Minibinder design against a Bacteroidota dehydratase

The target was 3-hydroxyacyl-ACP dehydratase from Bacteroidota.

Target sequence: MLKNDFYTLLSVNTEENRIVGSLLLNVDHAIFKGHFPEIPIVPGVVFLQIIKEIIELQLNTTFHLREAKNIKFLNFVNPKETNILHFDIFFSSQASDGLKVQAQVSSNKAIHFKLSALYELSKNFDESITT

Starting binder: MSFEELVREWDEVRRKVPLSEYQVLVTLYYTEDGEPVVEGEELSPKVRRALILEMEILKELLQ

The two are predicted to dock like this:
């Protein structure tokens, strides 16, 4: 998991079909060290993984990403300038085993990332838990 | 390739891409062999390369 390595959660509020909150980027992460551009940038694909982790933790389940569609990388994130990000995640059940997700990641400066995705729920073996 | 070399190559490629070309609609996934796939309408070669490298970086971050 990237959680507690690349970022930490500052706040999370989960409602029936919505997860909102904020996270703190680890500006001292190894990805930003030993690499010498004047301006470090968070790889946009990392936000896809962060959104997945937040959903899995809040819904207490495991997802397999079948296909991330309609991903938009809108504005780069320099963690030295902007290390607190806000997430807003809408989700709904799709058929018996799908989860439709629409999410964005933003700061006080801009919207940085948008996602519309379909996740496939991993089957949990509740039988091993319920006895 | 070391993780630092991977990140350096990615940064060199993305620096050559204006933000407007990076603002695209894409589909991303890994094959069953773990190979990254980037699909999208009329992606520039540099944007495609940058996103592939980002997916490889993500794989390394998750190990």
């Amino acid at each position: 998991m990237l959680k507690n390595d690349f970022y930490t959660l500052l706040s999370v509020n989960t409602e029936e079909n919505r997860i909102v909150g904020s996270l703190l980027l680890n500006v001292d992460h190894a990805i930003f060290k030993g690499h010498f551009p004047e301006i470090p940038i968070v790889p946009g694909v990392v936000f896809l993984q962060i959104i997945k982790e937040i959903i899995e933790l809040q819904l207490n389940t495991t997802f397999h990403l079948r296909e991330a569609k309609n991903i938009k990388f809108l504005n780069f994130v320099n963690p030295k300038e902007t290390n607190i990000l806000h997430f807003d995640i809408f989700f709904s059940s799709q058929a018996s085993d799908g989860l439709k997700v629409q999410a964005q990641v933003s700061s006080n400066k801009a919207i940085h990332f948008k996602l519309s995705a379909l996740y496939e729920l991993s089957k949990n073996f509740d039988e091993s838990i319920t006895t | 390739m070391s993780f630092e070399e991977l990140v350096r190559e990615w940064d060199e490629v993305r620096r050559k891409v204006p933000l407007s070309e990076y603002q695209v609609l894409v589909t991303l996934y890994y094959t069953e062999d773990g190979e990254p796939v980037v699909e999208g309408e009329e992606l520039s070669p540099k944007v495609r390369r940058a996103l592939i490298l980002e997916m490889e970086i993500l794989k390394e971050l998750l190990q």

Every structure and binding outcome described here was computed, not measured.

The first design, L51I/E54H/L58I, likely bound far more loosely than the starting binder. It could not be placed reliably on the target. In the binder's second helix, Glu54 had hydrogen-bonded to the backbone of target Gly44 and Val45, while Leu51 and Leu58 covered target Phe73, Val45 and Gln49. A carboxylate suits the exposed amides at the start of a helix, so histidine may have been a poor substitute.

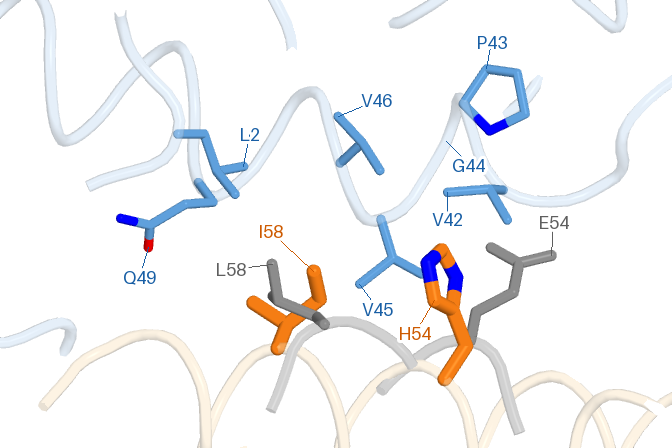
E54H/L58I near target Gly44, Val45 and Gln49, with old side chains gray, new ones orange and target residues blue. Only one of the repeated predictions is pictured each time, with dashes for its possible hydrogen bonds; a bond that most other predictions lack is treated as absent in the text.

By the model's reckoning, F3I/V7Y was a stronger binder than the start. In the first helix, Ile3 gave up Phe3's hold on target Ile31. Where Val7 had reached only that same residue, Tyr7 added target Pro37 and Pro43 and a hydrogen bond to the backbone of target Ile41. A large ring with a polar tip probably suited this loop, though neither edit was tested alone. Both were carried forward.

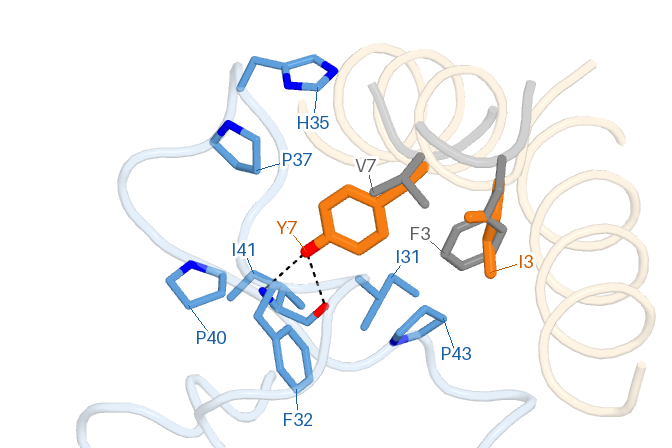
F3I/V7Y beside target Ile31, Pro37, Ile41 and Pro43.

For R8K/L51F/L58E, predicted affinity fell steeply relative to the best design so far. No dependable pose emerged. Binder Arg8 had made no lasting contact, so likelier causes were extra bulk against target Phe73 or a charge where binder Leu58 had met target Leu2, Val45 and Gln49.

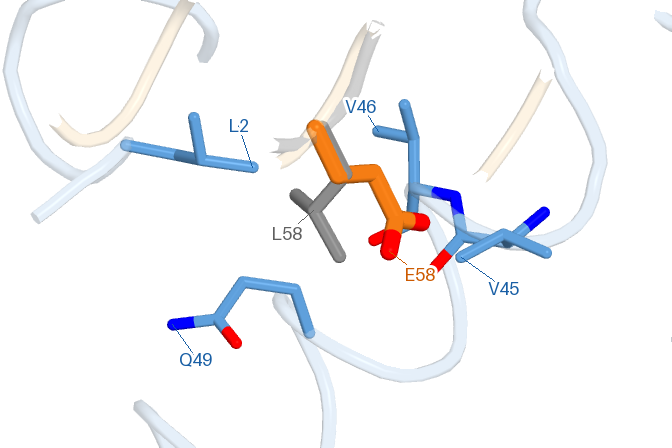
L58E laid onto the earlier design's pose, near target Leu2, Val45 and Gln49.

My guess from the predictions was that Q23D/L25Q/L58F greatly weakened binding. In the binder's loop, Asp23 formed a salt bridge with target Lys72 but left Leu74, and Gln25 only grazed the target. Phe58 stayed on target Val45 and Gln49, yet the end of its helix lost contacts with target Met1, Leu2 and Phe6, perhaps propped away by the ring.

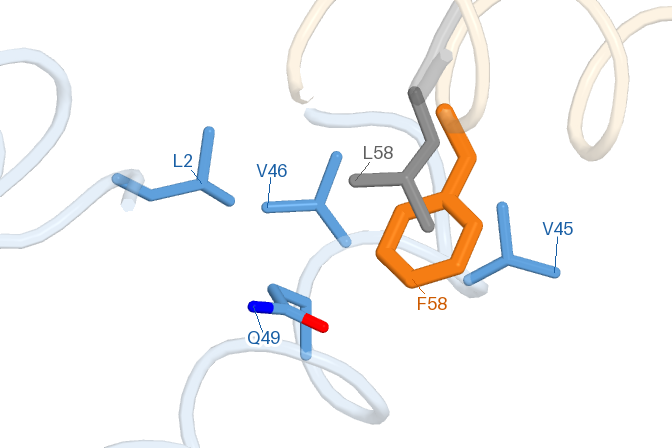
L58F with target Leu2, Val45 and Gln49.

Next came L19E/L25V/I57W, and modelled affinity was sharply lowered. Binder Trp57 reached beyond target Pro43 to Phe6, Ile31 and Val46, while Glu19 and Val25 in the binder's loop remained in contact. However, the binder shifted, and its Tyr7 lost the hydrogen bond to target Ile41. The indole may have gained its contacts by displacing better ones.

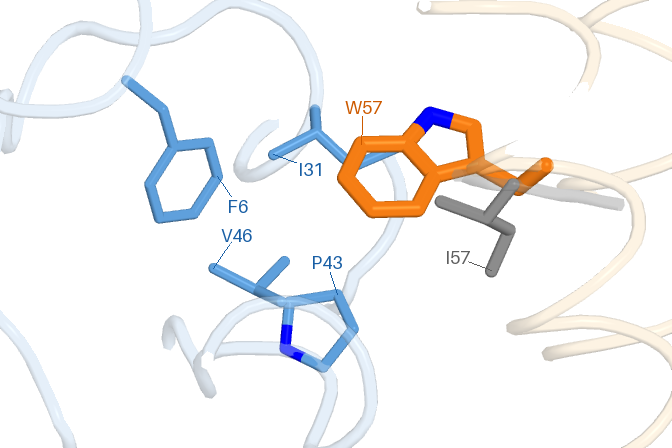
I57W among target Phe6, Ile31, Pro43 and Val46.

Y22I/Q23F/L25D likely made the binder looser than the best design so far. Binder Tyr22 had lain against target Phe73 and Phe76, pairing backbones with the former, whereas Ile22 hardly reached the target. Binder Phe23 kept target Lys72 but lost Leu74, and binder Asp25 stayed on target Lys69. Lost aromatic packing was a plausible cause.

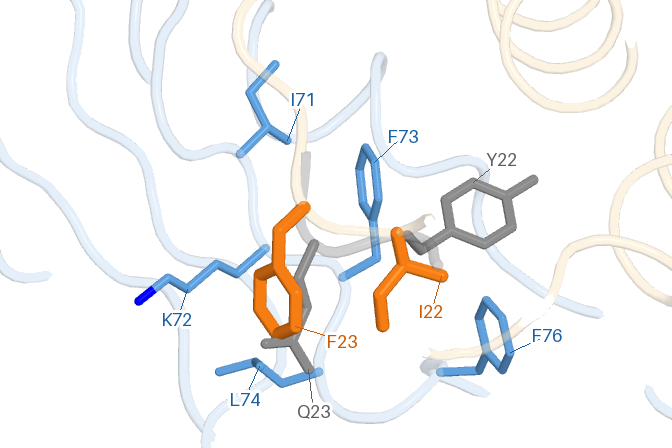
Y22I/Q23F beside target Lys72, Phe73, Leu74 and Phe76.

By the model's reckoning, D11R/L19Q/L61M bound more strongly than the best design so far. Binder Asp11 had merely brushed target Pro37; Arg11 formed a salt bridge with target Glu38, hydrogen-bonded to the backbone of Ile39 and rested on Ile41. Binder Gln19 traded packing against target Phe76 for a hydrogen bond to the Leu74 backbone. The binder's flexible Met61 kept target Leu2 and Phe6 and added Ile31 and Val46. Any of these could have helped, and all were carried forward.

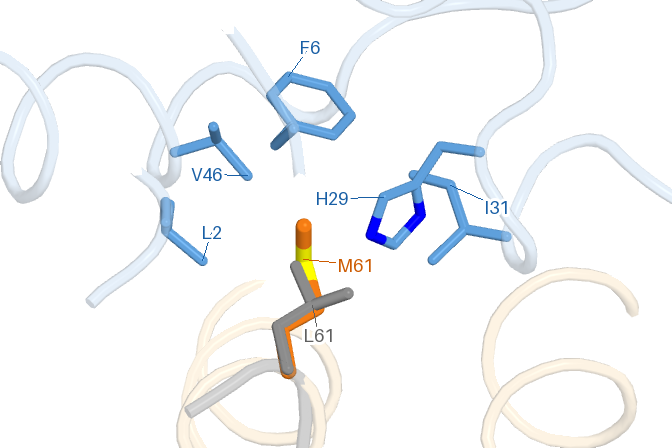
L61M among target Leu2, Phe6, Ile31 and Val46.

For Y7D/V26S, computed affinity fell. Binder Asp7 touched only target His35, giving up tyrosine's hydrogen bond and its packing against target Ile31, Phe32 and Pro43. Binder Ser26 lost backbone pairing with target Asn70 and Ile71, possibly because serine favors a strand less than valine does.

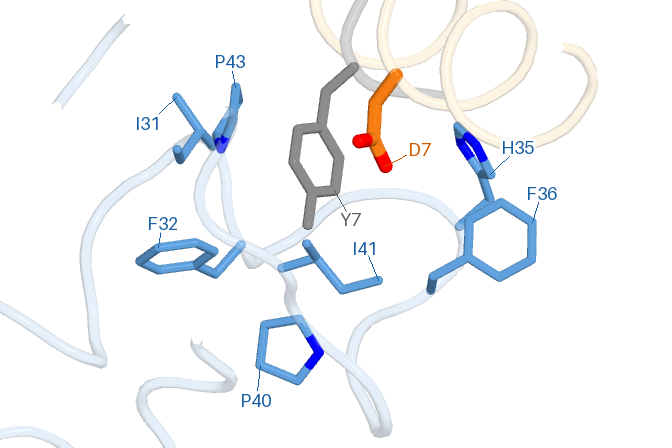
Y7D near target Ile31, Phe32, His35 and Pro43.

My reading of the model was that E4T/W10K/Q19I weakened binding severely. Binder Glu4 had been peripheral, but Trp10 had covered target Ile41 and Pro43, and Lys10 found no stable partner. Binder Ile19 lost the hydrogen bond to target Leu74, and the pose moved. The indole may have been needed to seat the first helix.

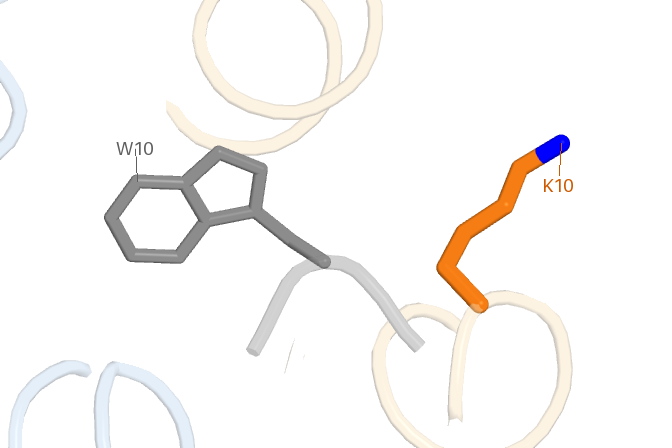
W10K, with the old binder laid onto the new pose and no target residue close enough to draw.

With E54D/L58Y/M61I, expected affinity was greatly lowered. Binder Asp54 retained the hydrogen bonds to the target backbone but left target Pro43, and binder Tyr58 gained a hydrogen bond to target Gln49. Binder Ile61 lost target Phe6, Ile31 and Val46, and its neighbor Leu62 also shed contacts. The new bond apparently could not repay the lost packing.

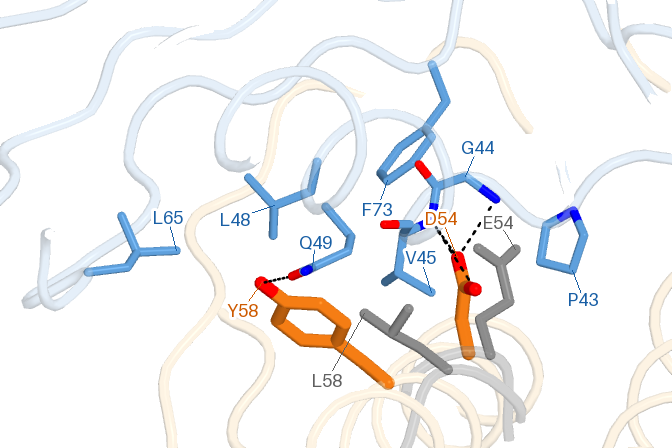
E54D/L58Y near target Pro43, Gly44, Val45 and Gln49.

R11D/E54V/L62E likely made a much looser binder. Its placement was uncertain, so only the old contacts offered clues. The edits put an acid near target Glu38, removed the carboxylate that bound target Gly44 and Val45, and introduced a charge where leucine had covered target Met1 and Leu2.

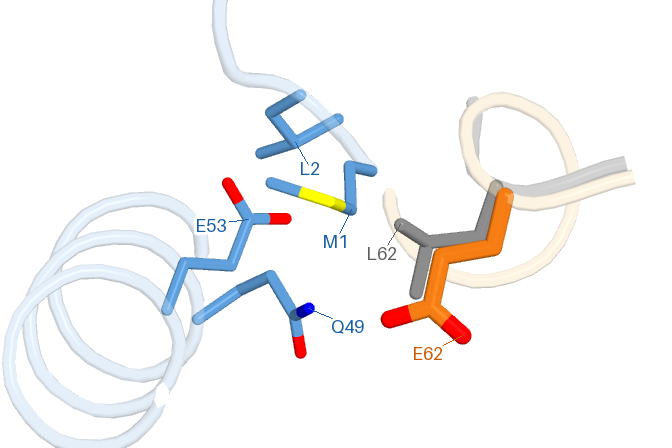
L62E laid onto the earlier design's pose, near target Met1, Leu2, Gln49 and Glu53.

The model rated Y7L/R8M/V26Q a far weaker binder than the best design so far. Binder Leu7 held only target Ile31 and had no hydroxyl to offer, while binder Met8, like the arginine before it, had no steady partner. Binder Gln26 lost the pairing with the target's strand. Positions 7 and 26 had again changed together, leaving their shares unresolved.

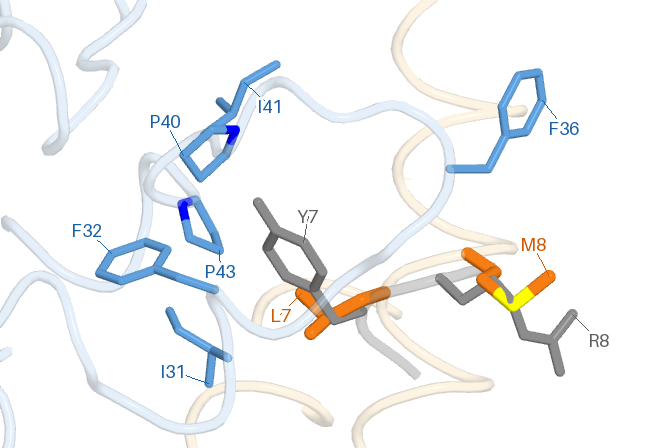
Y7L/R8M near target Ile31, Phe32, Ile41 and Pro43.

For R11H/L28F/L51K, predicted affinity dropped. Binder His11 kept the hydrogen bond to target Ile39 but lost the salt bridge. Binder Phe28 added target Val45, while binder Lys51 scarcely met target Phe73, which leucine had covered. The lost charge pair and nonpolar cover probably outweighed the added packing.

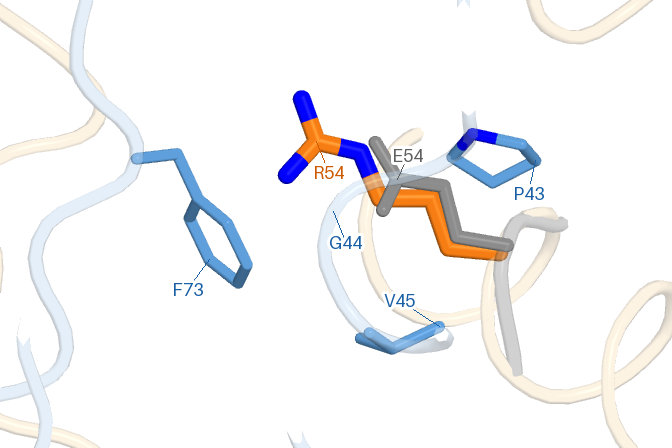
E54R, from the design described next, near target Pro43, Gly44 and Val45.

My guess from the predictions was that R11M/Q19N/E54R, tried just before that design and from the same parent, weakened binding drastically. It yielded no trustworthy pose. Binder Met11 could not pair with target Glu38, Asn19 had less reach, and Arg54 offered hydrogen-bond donors where the target backbone appeared to need an acceptor.

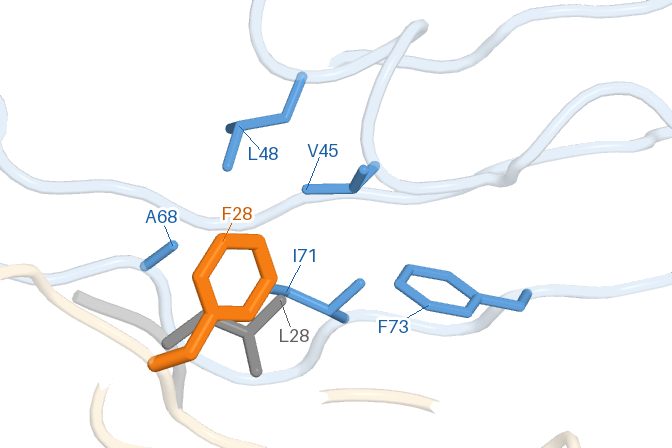
L28F, from R11H/L28F/L51K, beside target Val45, Ala68 and Ile71.

Then came R15E/E54D, for which modelled affinity was much lower. Binder Glu15 lost arginine's salt bridge with target Glu38. This time binder Asp54 made no hydrogen bonds to target Gly44 and Val45, and binder Tyr7 lost its bond too. Aspartate seemed too short to hold this site reliably.

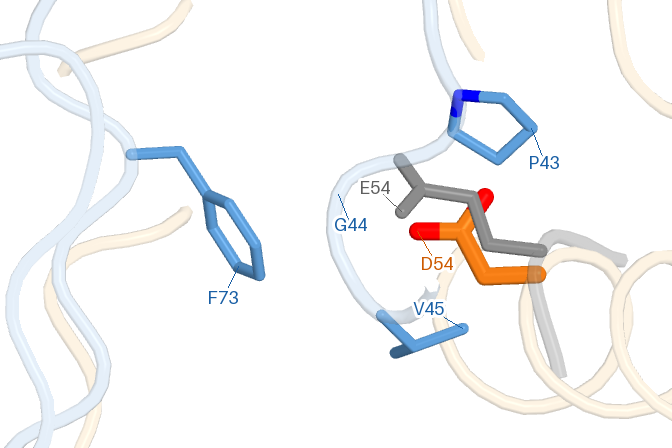
E54D near target Pro43, Gly44 and Val45.

R15A/L28M likely left the binder neither tighter nor looser, and was not kept. Binder Ala15 gave up the salt bridge, and Met28 exchanged target Ala68 and Ile71 for Val45. Other contacts came and went without clearly explaining the tie. Arg15 thus looked dispensable, suggesting that R15E/E54D had suffered from the shortened residue 54 or the added negative charge.

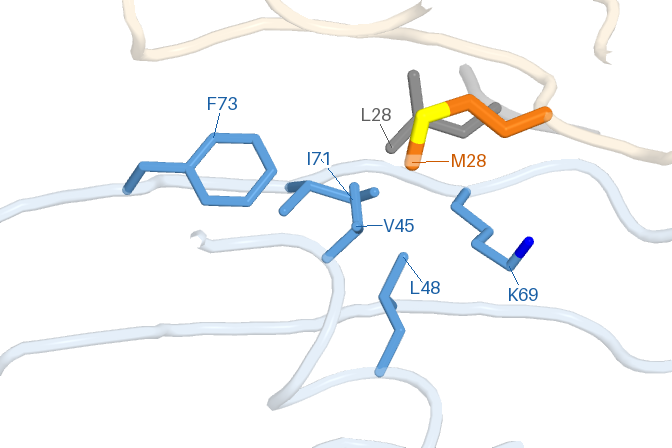
L28M beside target Val45, Ile71 and Phe73.

By the model's reckoning, Y7N/R11W/E54F bound far more weakly than the best design so far. No reliable complex was predicted. The edits removed side chains that had bonded to target Glu38, Ile39, Ile41, Gly44 and Val45, and the damage could not be assigned to any one of them.

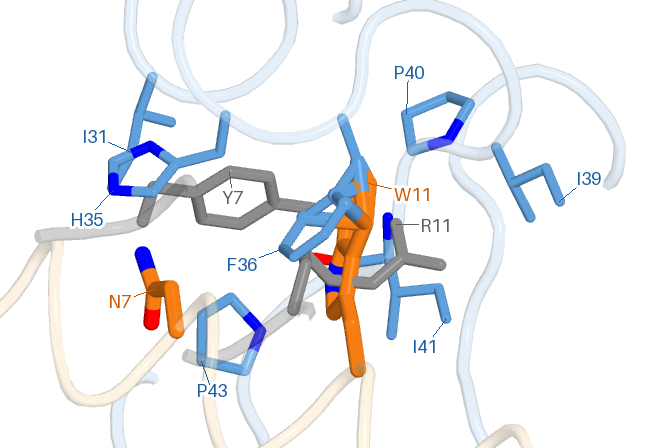
Y7N/R11W near target Ile31, Ile39, Ile41 and Pro43.

The best design overall carried F3I/V7Y/D11R/L19Q/L61M. It was predicted to bind better than the start, with a confidently modelled interface.

Final sequence: MSIEELYREWREVRRKVPQSEYQVLVTLYYTEDGEPVVEGEELSPKVRRALILEMEILKEMLQ

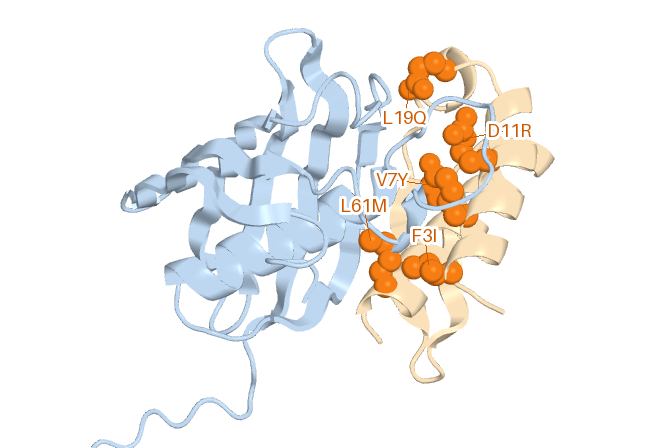
The final complex, with the target pale blue, the binder pale orange and side chains that differ from the start as orange spheres.

The predictions favored a first helix with Tyr7 and Trp10 against the target's Ile31, Ile41 and Pro43 surface, and Arg11 reaching target Glu38. Along the target's stretch from Glu67 to Leu74, they favored binder Gln19 and Gln23 for hydrogen bonds, aromatic Tyr22, strand-forming Val26 and nonpolar Leu51. They favored binder Glu54 against the backbone of target Gly44 and Val45, followed by the binder's aliphatic Leu58, Met61 and Leu62 over the patch around target Leu2 and Val45.

Every design that replaced Glu54 was predicted to be far worse, as was every one that replaced Leu58. The predictions also disfavored charges on nonpolar contacts and large rings at binder positions 57 and 58, while tolerating alanine at 15 together with methionine at 28. Because edits always came in groups, each preference for a single position remained an inference.